# Reviewing a minibinder for a DUF5615 domain-containing protein

The surface this binder covers is a hydrophobic patch with a charged rim, formed by a helix, parts of two strands and nearby loops. It belongs to a DUF5615 domain-containing protein from the Bacteroidota/Chlorobiota group, and the 67-residue minibinder meets it with four strands.

Target sequence: MSDPVCFYLDEHIPSAVAEGLCNRGVEVVMLSEAEMLGARDEEHLDFARRKGYVVVSHDDDFLRLMAEGHSHSGLVYVPRERSIGEMIRGLRRLADVFVGEGTTGRVEFL

Starting binder sequence: MSAKEIARELGRRVAEEAKRLGLDVEKEVHEHVTYVGVYKRGKRIMSVYFVASGDRVYIILQLHKIN

Co-folded model of the target and the binder:
């Protein structure tokens, strides 16, 4: 049985998304709770990789870093236009997909 | 052409070729990222991101198993 997915939400993702996911049984870590404020994008990506976390972010710099070959345990890129409800539903759905298919090196557009 | 314009044009061309092959296409254009998802019978078989950053276009391509 695969390990459950843990999403690593950057500070720009509303906390209501984290609350909604937790209420639906999805493990979530906020970037601020991981004491990583002020760290560079590469440091966030490396931290998430070491923990097996899937990064969730609006920041296209994560996409650039991955395209440059930085290793990662998964990224969900979220356009800023997505509502809180869309994010909760989309991430809940992706958590199920990821359990069956794994996350390493995977990029999703939400 | 700027990196943003190139990213958008590359996405447009990928989408056109997928449609020519009879595949379904989802395309989203955002300021720095153009996304193209390609589907066969409702399953995604390819996703590609064209990412404009500075004077460069970066590409992430993911291929999914075809039945």
């Amino acid at each position: 049985m695969s390990d459950p997915v843990c999403f690593y939400l950057d500070e720009h993702i509303p906390s209501a998304v984290a609350e909604g996911l937790c209420n639906r049984g999805v493990e979530v870590v906020m970037l601020s709770e991981a004491e990583m404020l002020g760290a560079r994008d590469e440091e966030h990506l490396d931290f998430a990789r070491r923990k097996g976390y899937v990064v969730v972010s609006h920041d296209d710099d994560f996409l650039r870093l991955m395209a440059e070959g930085h290793s990662h345990s998964g990224l969900v890129y979220v356009p800023r236009e997505r509502s809180i409800g869309e994010m909760i539903r989309g991430l809940r759905r992706l958590a199920d997909v990821f359990v069956g298919e794994g996350t390493t090196g995977r990029v999703e557009f939400l | 052409m700027s990196a943003k314009e190139i990213a958008r044009e590359l996405g447009r061309r990928v989408a056109e070729e997928a449609k020519r092959l009879g595949l379904d296409v989802e395309k989203e254009v955002h300021e720095h990222v153009t996304y193209v998802g390609v589907y066969k019978r409702g399953k995604r078989i390819m996703s590609v991101y064209f990412v404009a950053s500075g004077d460069r276009v970066y590409i992430i391509l993911q291929l999914h198993k075809i039945n």

The target's L63, A67, Y77, V107 and F109 make up the patch, which binder residues V33, Y35, Y49, V51 and I60 cover. The target helix carries the charges of D60, D61, R64 and E68, while a target loop presents P79 to binder H30 and R82 to binder E28. The binder's Y49 and Q62 also hydrogen-bond to the target backbone.

All structures and binding effects here are predictions rather than measurements, and they may be mistaken. Each trial is made from, and compared with, the best variant so far, called the working design.

## The target helix and the binder's N-terminus

Trial 1 combines S53K with I60V, and predicted affinity rises. Binder S53 only rests against target R64, whereas K53 keeps that contact and forms salt bridges with target D60 and D61. Binder V60 holds on to target L63 and A67 and adds V107. Elsewhere, binder H32 loses its packing against target D60, and binder Y58 its hydrogen bond to target E68. A positive charge beside two acids is a plausible source of the gain, but neither mutation is tested alone. Both enter the working design.

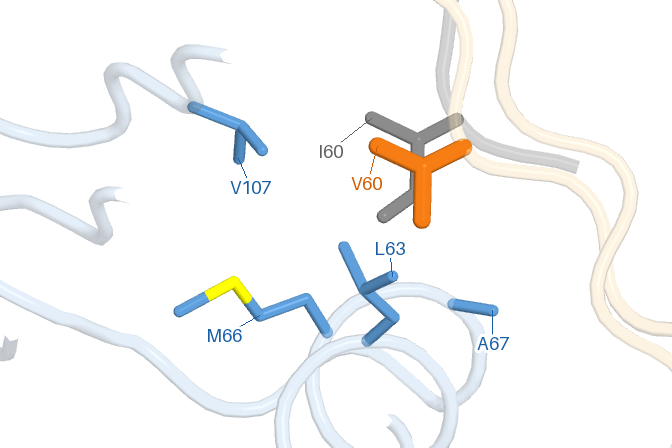
The I60V mutation, with the old side chain in gray, the new one in orange, and target L63, M66, A67 and V107 in blue. The close-ups each come from a single predicted structure, whose polar contacts are dashed; the discussion ignores those that don't recur across predictions.

Trial 2, M1P, is predicted to be advantageous and is carried forward. Neither methionine nor proline makes a lasting contact with the target from the binder's first position, so the contacts do not explain the gain.

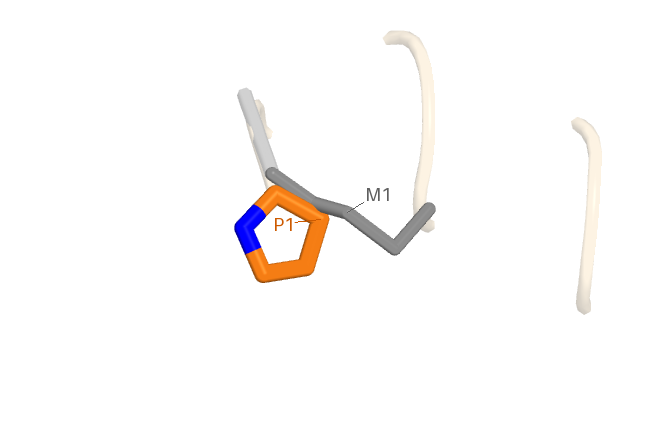
The M1P mutation, with no target residue near enough to draw.

## The target's strands and adjoining loops

In trial 3, H30N and I59T leave predicted affinity about level. Binder H30 lies against target P79 and F109 and hydrogen-bonds to E81, while the smaller N30 trades these for a hydrogen bond to target Y77. Binder residue 59 only grazes target A67 in either form. The salt bridge from binder E28 to target R82 disappears, as does the packing of binder V51 and V60 against target D60 and V107, respectively. The new bond may offset these losses. Neither mutation is kept.

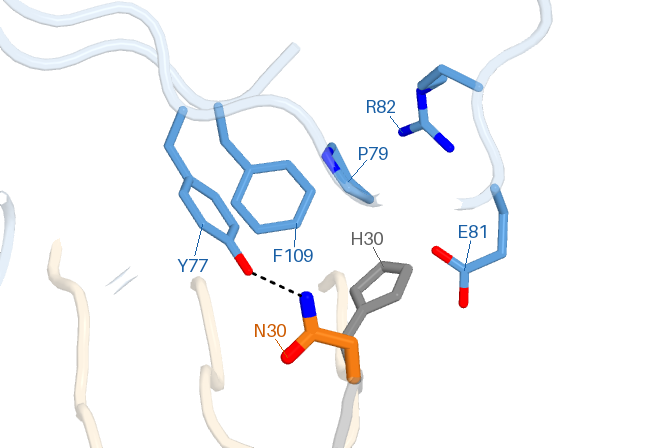
The H30N mutation among target Y77, P79, E81, R82 and F109.

Trial 4 pairs R44M with H64F, and the variant is more likely to bind, by the model. Binder R44 forms a salt bridge with target E108 but also sits near the positive charge of target R106. Neutral M44 gives up both the attraction and the repulsion and has no persistent target contact. Binder residue 64 has none before or after, and binder V60 loses touch with target V107. Relief of repulsion could contribute, though an effect of H64F within the binder cannot be excluded. Both mutations are retained.

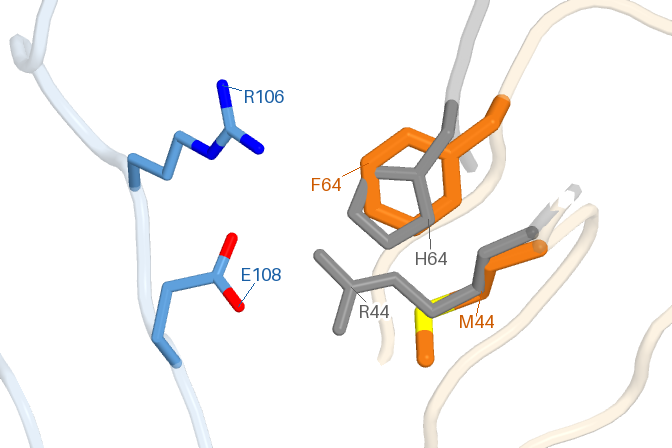
The R44M and H64F mutations, shown with target R106 and E108.

Together, H30D, H32N and K65P are predicted to strengthen binding in trial 5. Binder D30 gives up the histidine's contacts with target E81 and F109, stays against P79, and both packs against and hydrogen-bonds to Y77. A short carboxylate is a natural partner for a tyrosine hydroxyl. Binder residue 32 still only brushes target D60, and binder residue 65 has no stable target contact. The visible change is at position 30, but that does not establish it as the cause. All three mutations join the working design.

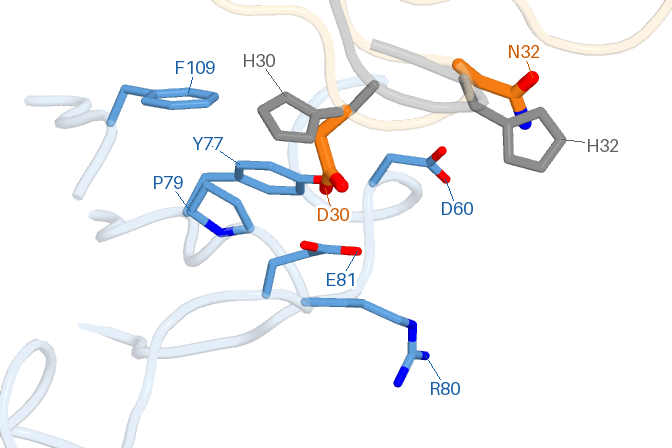
The H30D and H32N mutations with target D60, Y77, P79, R80, E81 and F109.

## Around target F109 and P79

Trial 6 introduces Y35R, and predicted affinity falls. Both side chains lie against target F109, but arginine replaces an aromatic ring with a flexible, charged chain, probably a poorer match for phenylalanine. Binder D30 and V33 gain contact with target F109, while binder E28 loses its salt bridge to target R82 and binder V60 comes away from target L63. The working design keeps Y35.

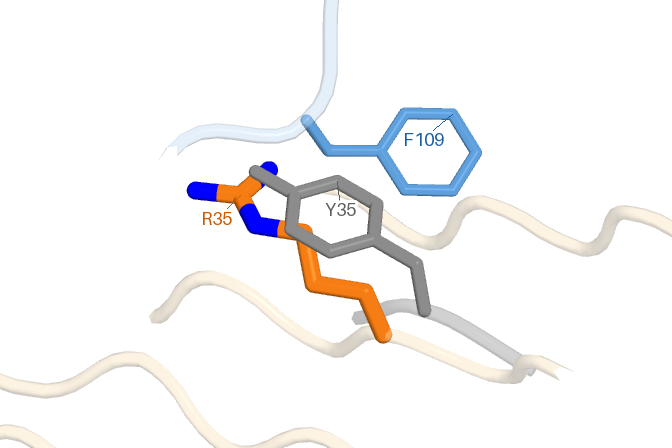
The Y35R mutation beside target F109.

With D30Y and N32R, the trial 7 variant is less likely to bind, by the model. Binder Y30 spreads over target P79, E81 and F109 and forfeits the hydrogen bond to Y77. Binder R32 gains a salt bridge to target D60, binder K53 adds packing on that same aspartate, and binder V60 regains target V107. These additions apparently fail to cover some cost, perhaps that of fitting a large ring at position 30. The pair is set aside.

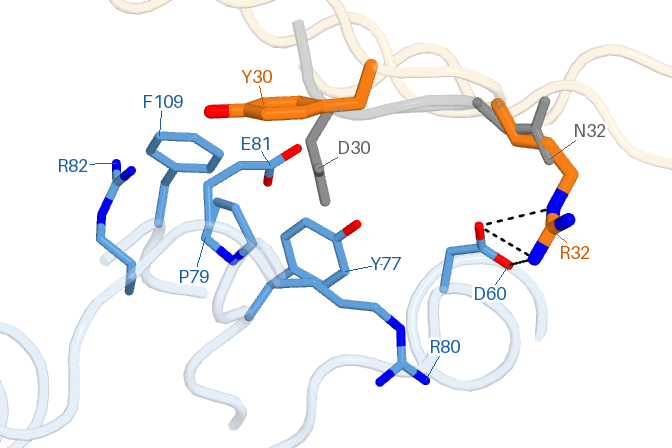
The D30Y and N32R mutations with target D60, Y77, P79 through R82, and F109.

K27Y, in trial 8, is predicted to be tolerated, with no clear gain. This position on the binder's first strand makes no sustained target contact as lysine or tyrosine, which fits the unchanged outcome. The binder retains K27.

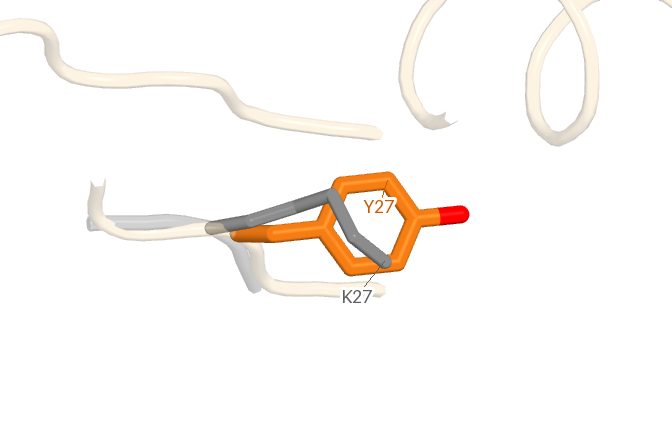
The K27Y mutation, with no target residue within drawing distance.

Trial 9 tests Y35L, which is predicted to weaken binding. Leucine still touches target F109, but the salt bridge between binder E28 and target R82 is lost again. Hydrophobicity alone therefore seems insufficient here. The broad tyrosine ring may fit F109 better and help position binder E28, which leans on the same phenylalanine. The mutation is dropped.

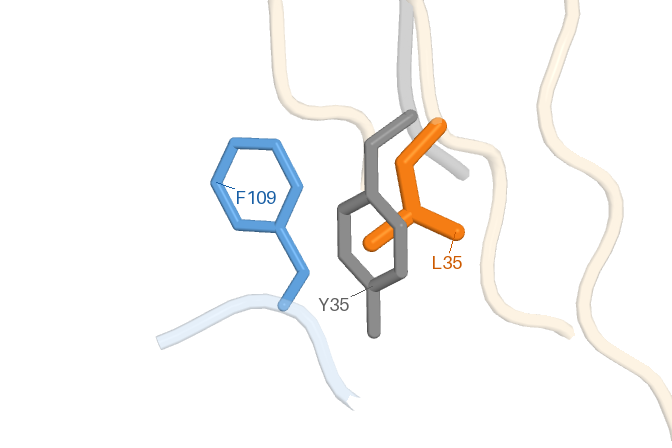
The Y35L mutation next to target F109.

In trial 10, Y35E makes predicted affinity fall steeply. Glutamate remains against target F109, but binder E28 parts from target R82, and binder V60 from target L63. Arginine at this position loses the same contacts, so those losses alone do not explain the larger drop. A likely extra cost is shielding a carboxylate from water against a nonpolar ring. Binder Y35 stays.

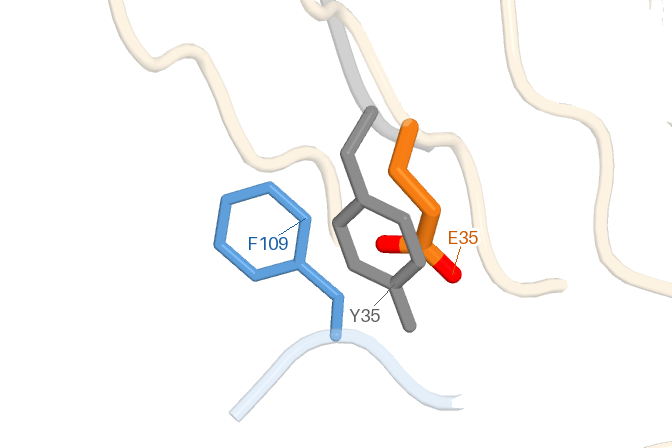
The Y35E mutation, shown with target F109.

## The helix margin and the site beside target Y77

Trial 11, I59V, leaves predicted affinity essentially unchanged. Isoleucine and valine both make only glancing contact with target A67, so removing a methyl group changes little at the interface. The working design keeps I59.

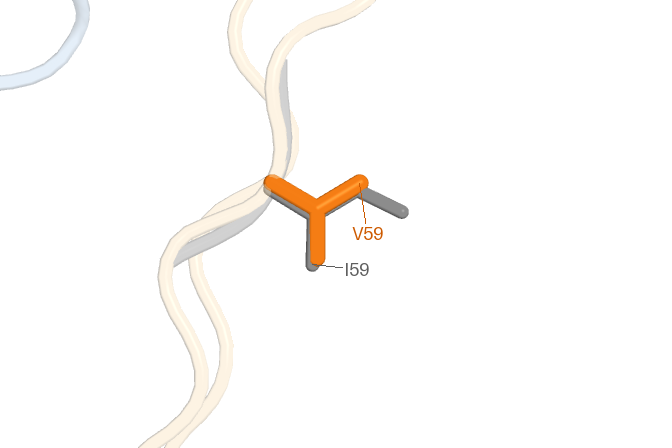
The I59V mutation, with no target residue close enough to appear.

Trial 12 combines D30H with K40Y, and the variant is about as likely to bind as the working design, by the model. The restored histidine leaves target Y77, stays on P79, and recovers its contact with F109 and hydrogen bond to E81. Binder residue 40 has no lasting target contact either way. Unless K40Y masks a difference, histidine and aspartate seem to be comparable ways of filling this site, which cautions against crediting trial 5 to H30D alone. Neither mutation is adopted.

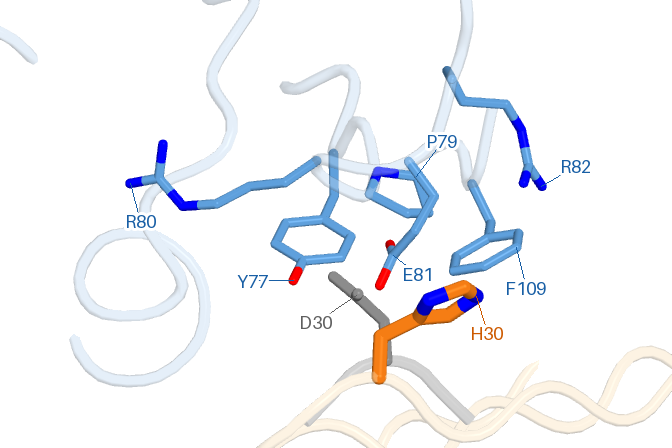
The D30H mutation among target Y77, P79, R80, E81, R82 and F109.

D30Y on its own, in trial 13, is predicted to be severely damaging. Binder Y30 contacts target Y77, P79, R80 and E81 and hydrogen-bonds to the R80 backbone, while binder K53 adds packing against target D60. However, the hydrogen bond to target Y77 is gone, along with the bridge from binder E28 to target R82. The bulky ring may crowd the target loop despite touching more of it. The milder fall in trial 7 suggests that N32R partly compensates there. Binder D30 remains.

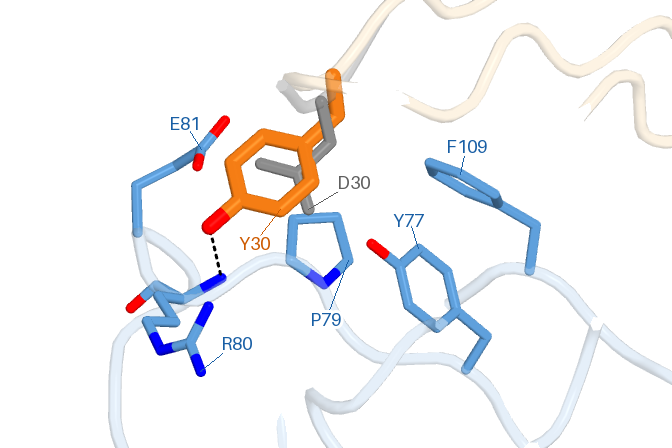
The D30Y mutation with target Y77, P79, R80, E81 and F109.

Trial 14 makes the mutation I59L, and predicted affinity holds steady. Leucine, like isoleucine, merely skims target A67, so the branching of this side chain appears to matter little to the target. The mutation is not carried forward.

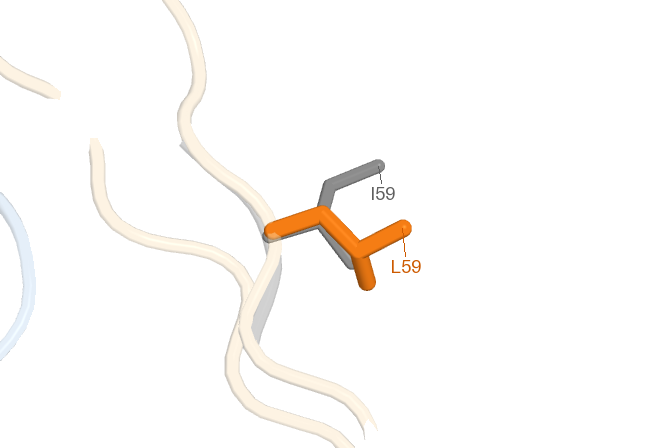
The I59L mutation, with no target residue near enough to show.

## The charged rim and the backbone at target V107

In trial 15, K53R is predicted to be tolerated but brings no advantage. Arginine reproduces the lysine's salt bridges to target D60 and D61 and its packing against D61 and R64, while placing its charge near that of target R64. Either positive side chain seems able to serve the acidic pair. The working design keeps K53.

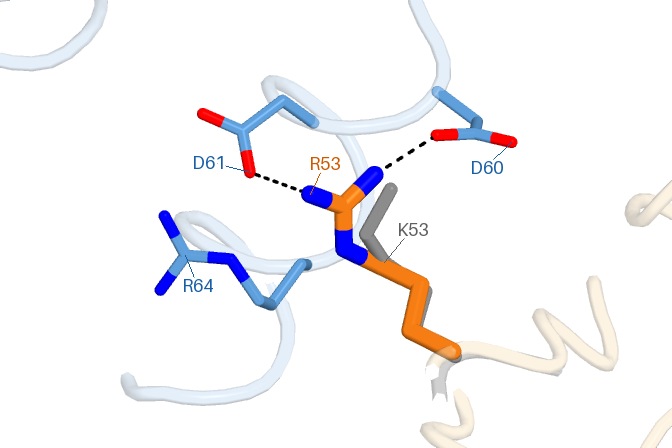
The K53R mutation beside target D60, D61 and R64.

Trial 16 joins D30V with Q62Y and is predicted to weaken binding greatly. Binder V30 touches target P79 and F109, but its side chain cannot hydrogen-bond to Y77. Binder Y62 lies against target G105 and R106, abandoning the glutamine's packing and backbone hydrogen bond at target V107. Binder E28 also loses its bridge to target R82, although target D60 gains a hydrogen bond from binder N32 and packing from binder K53. Losing polar anchors at both mutated sites plausibly explains the drop, but their shares cannot be separated. Both mutations are discarded.

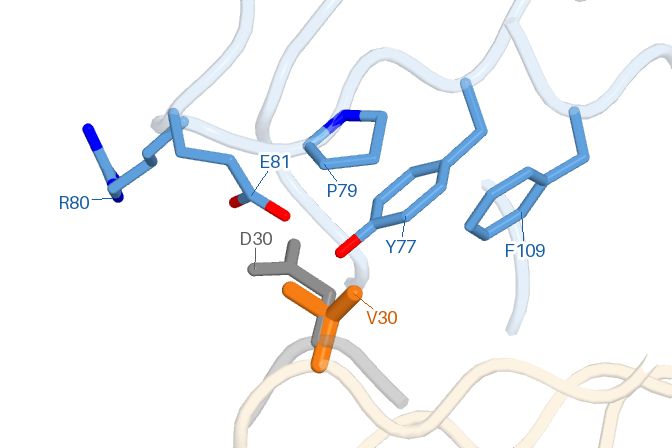
The D30V mutation among target Y77, P79, R80, E81 and F109.

With E31W, trial 17 shows no appreciable change in predicted affinity. Binder E31 scarcely reaches target R80, whereas tryptophan settles against it, and binder N32 gains a hydrogen bond to target D60. An indole can pair well with arginine, but these added contacts bring no evident benefit, perhaps because they lie at the rim. The binder keeps E31.

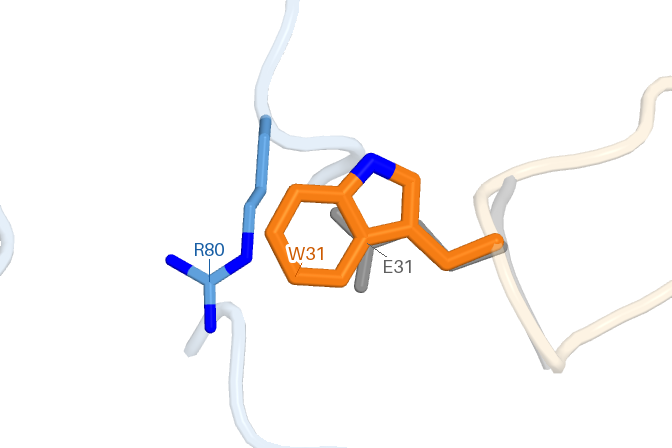
The E31W mutation next to target R80.

## The interface as a whole

The best design overall is the one from trial 5, carrying M1P, H30D, H32N, R44M, S53K, I60V, H64F and K65P. By the model, it is far more likely to bind than the starting design, and its interface is predicted with confidence.

Final binder sequence: PSAKEIARELGRRVAEEAKRLGLDVEKEVDENVTYVGVYKRGKMIMSVYFVAKGDRVYIVLQLFPIN

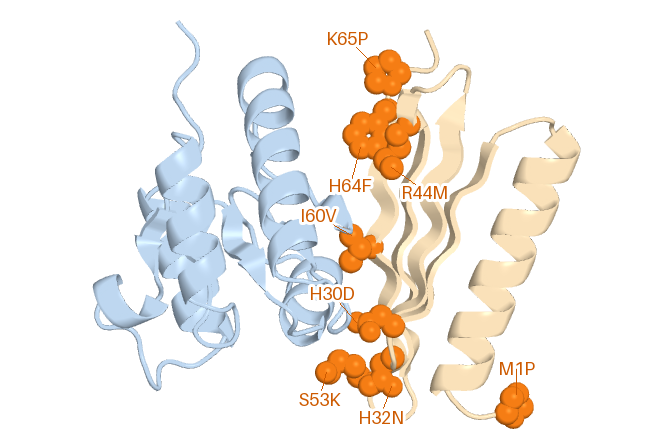
The whole final complex, with the target in pale blue, the binder in pale orange, and side chains that differ from the start as orange spheres.

The predictions favor a nonpolar center with well-placed polar groups around it. Binder V33, Y49, V51 and V60 surround target L63, binder Y58 lies along the target helix, and binder Y49 and Q62 hydrogen-bond to the backbone of target F109 and V107, respectively. None of these positions is varied alone, so the case for them rests mainly on modelled contacts. The evidence is firmer at binder position 35, where tyrosine is preferred against target F109 over leucine, arginine and especially glutamate.

At the rim, the predictions favor lysine or arginine at binder position 53, facing target D60 and D61. Binder position 30 suits a modestly sized polar residue such as aspartate or histidine, and possibly asparagine. The salt bridge from binder E28 to target R82 looks worth preserving: most variants with lower predicted affinity lose it, although trial 3 does so without a net penalty. A neutral residue at binder position 44, near target R106, may also help.

The substitutions tried at binder positions 27, 31 and 59 make little predicted difference. The changes to avoid, by the model, are tyrosine at binder position 30, the combination of D30V and Q62Y, and the loss of the aromatic ring at binder position 35.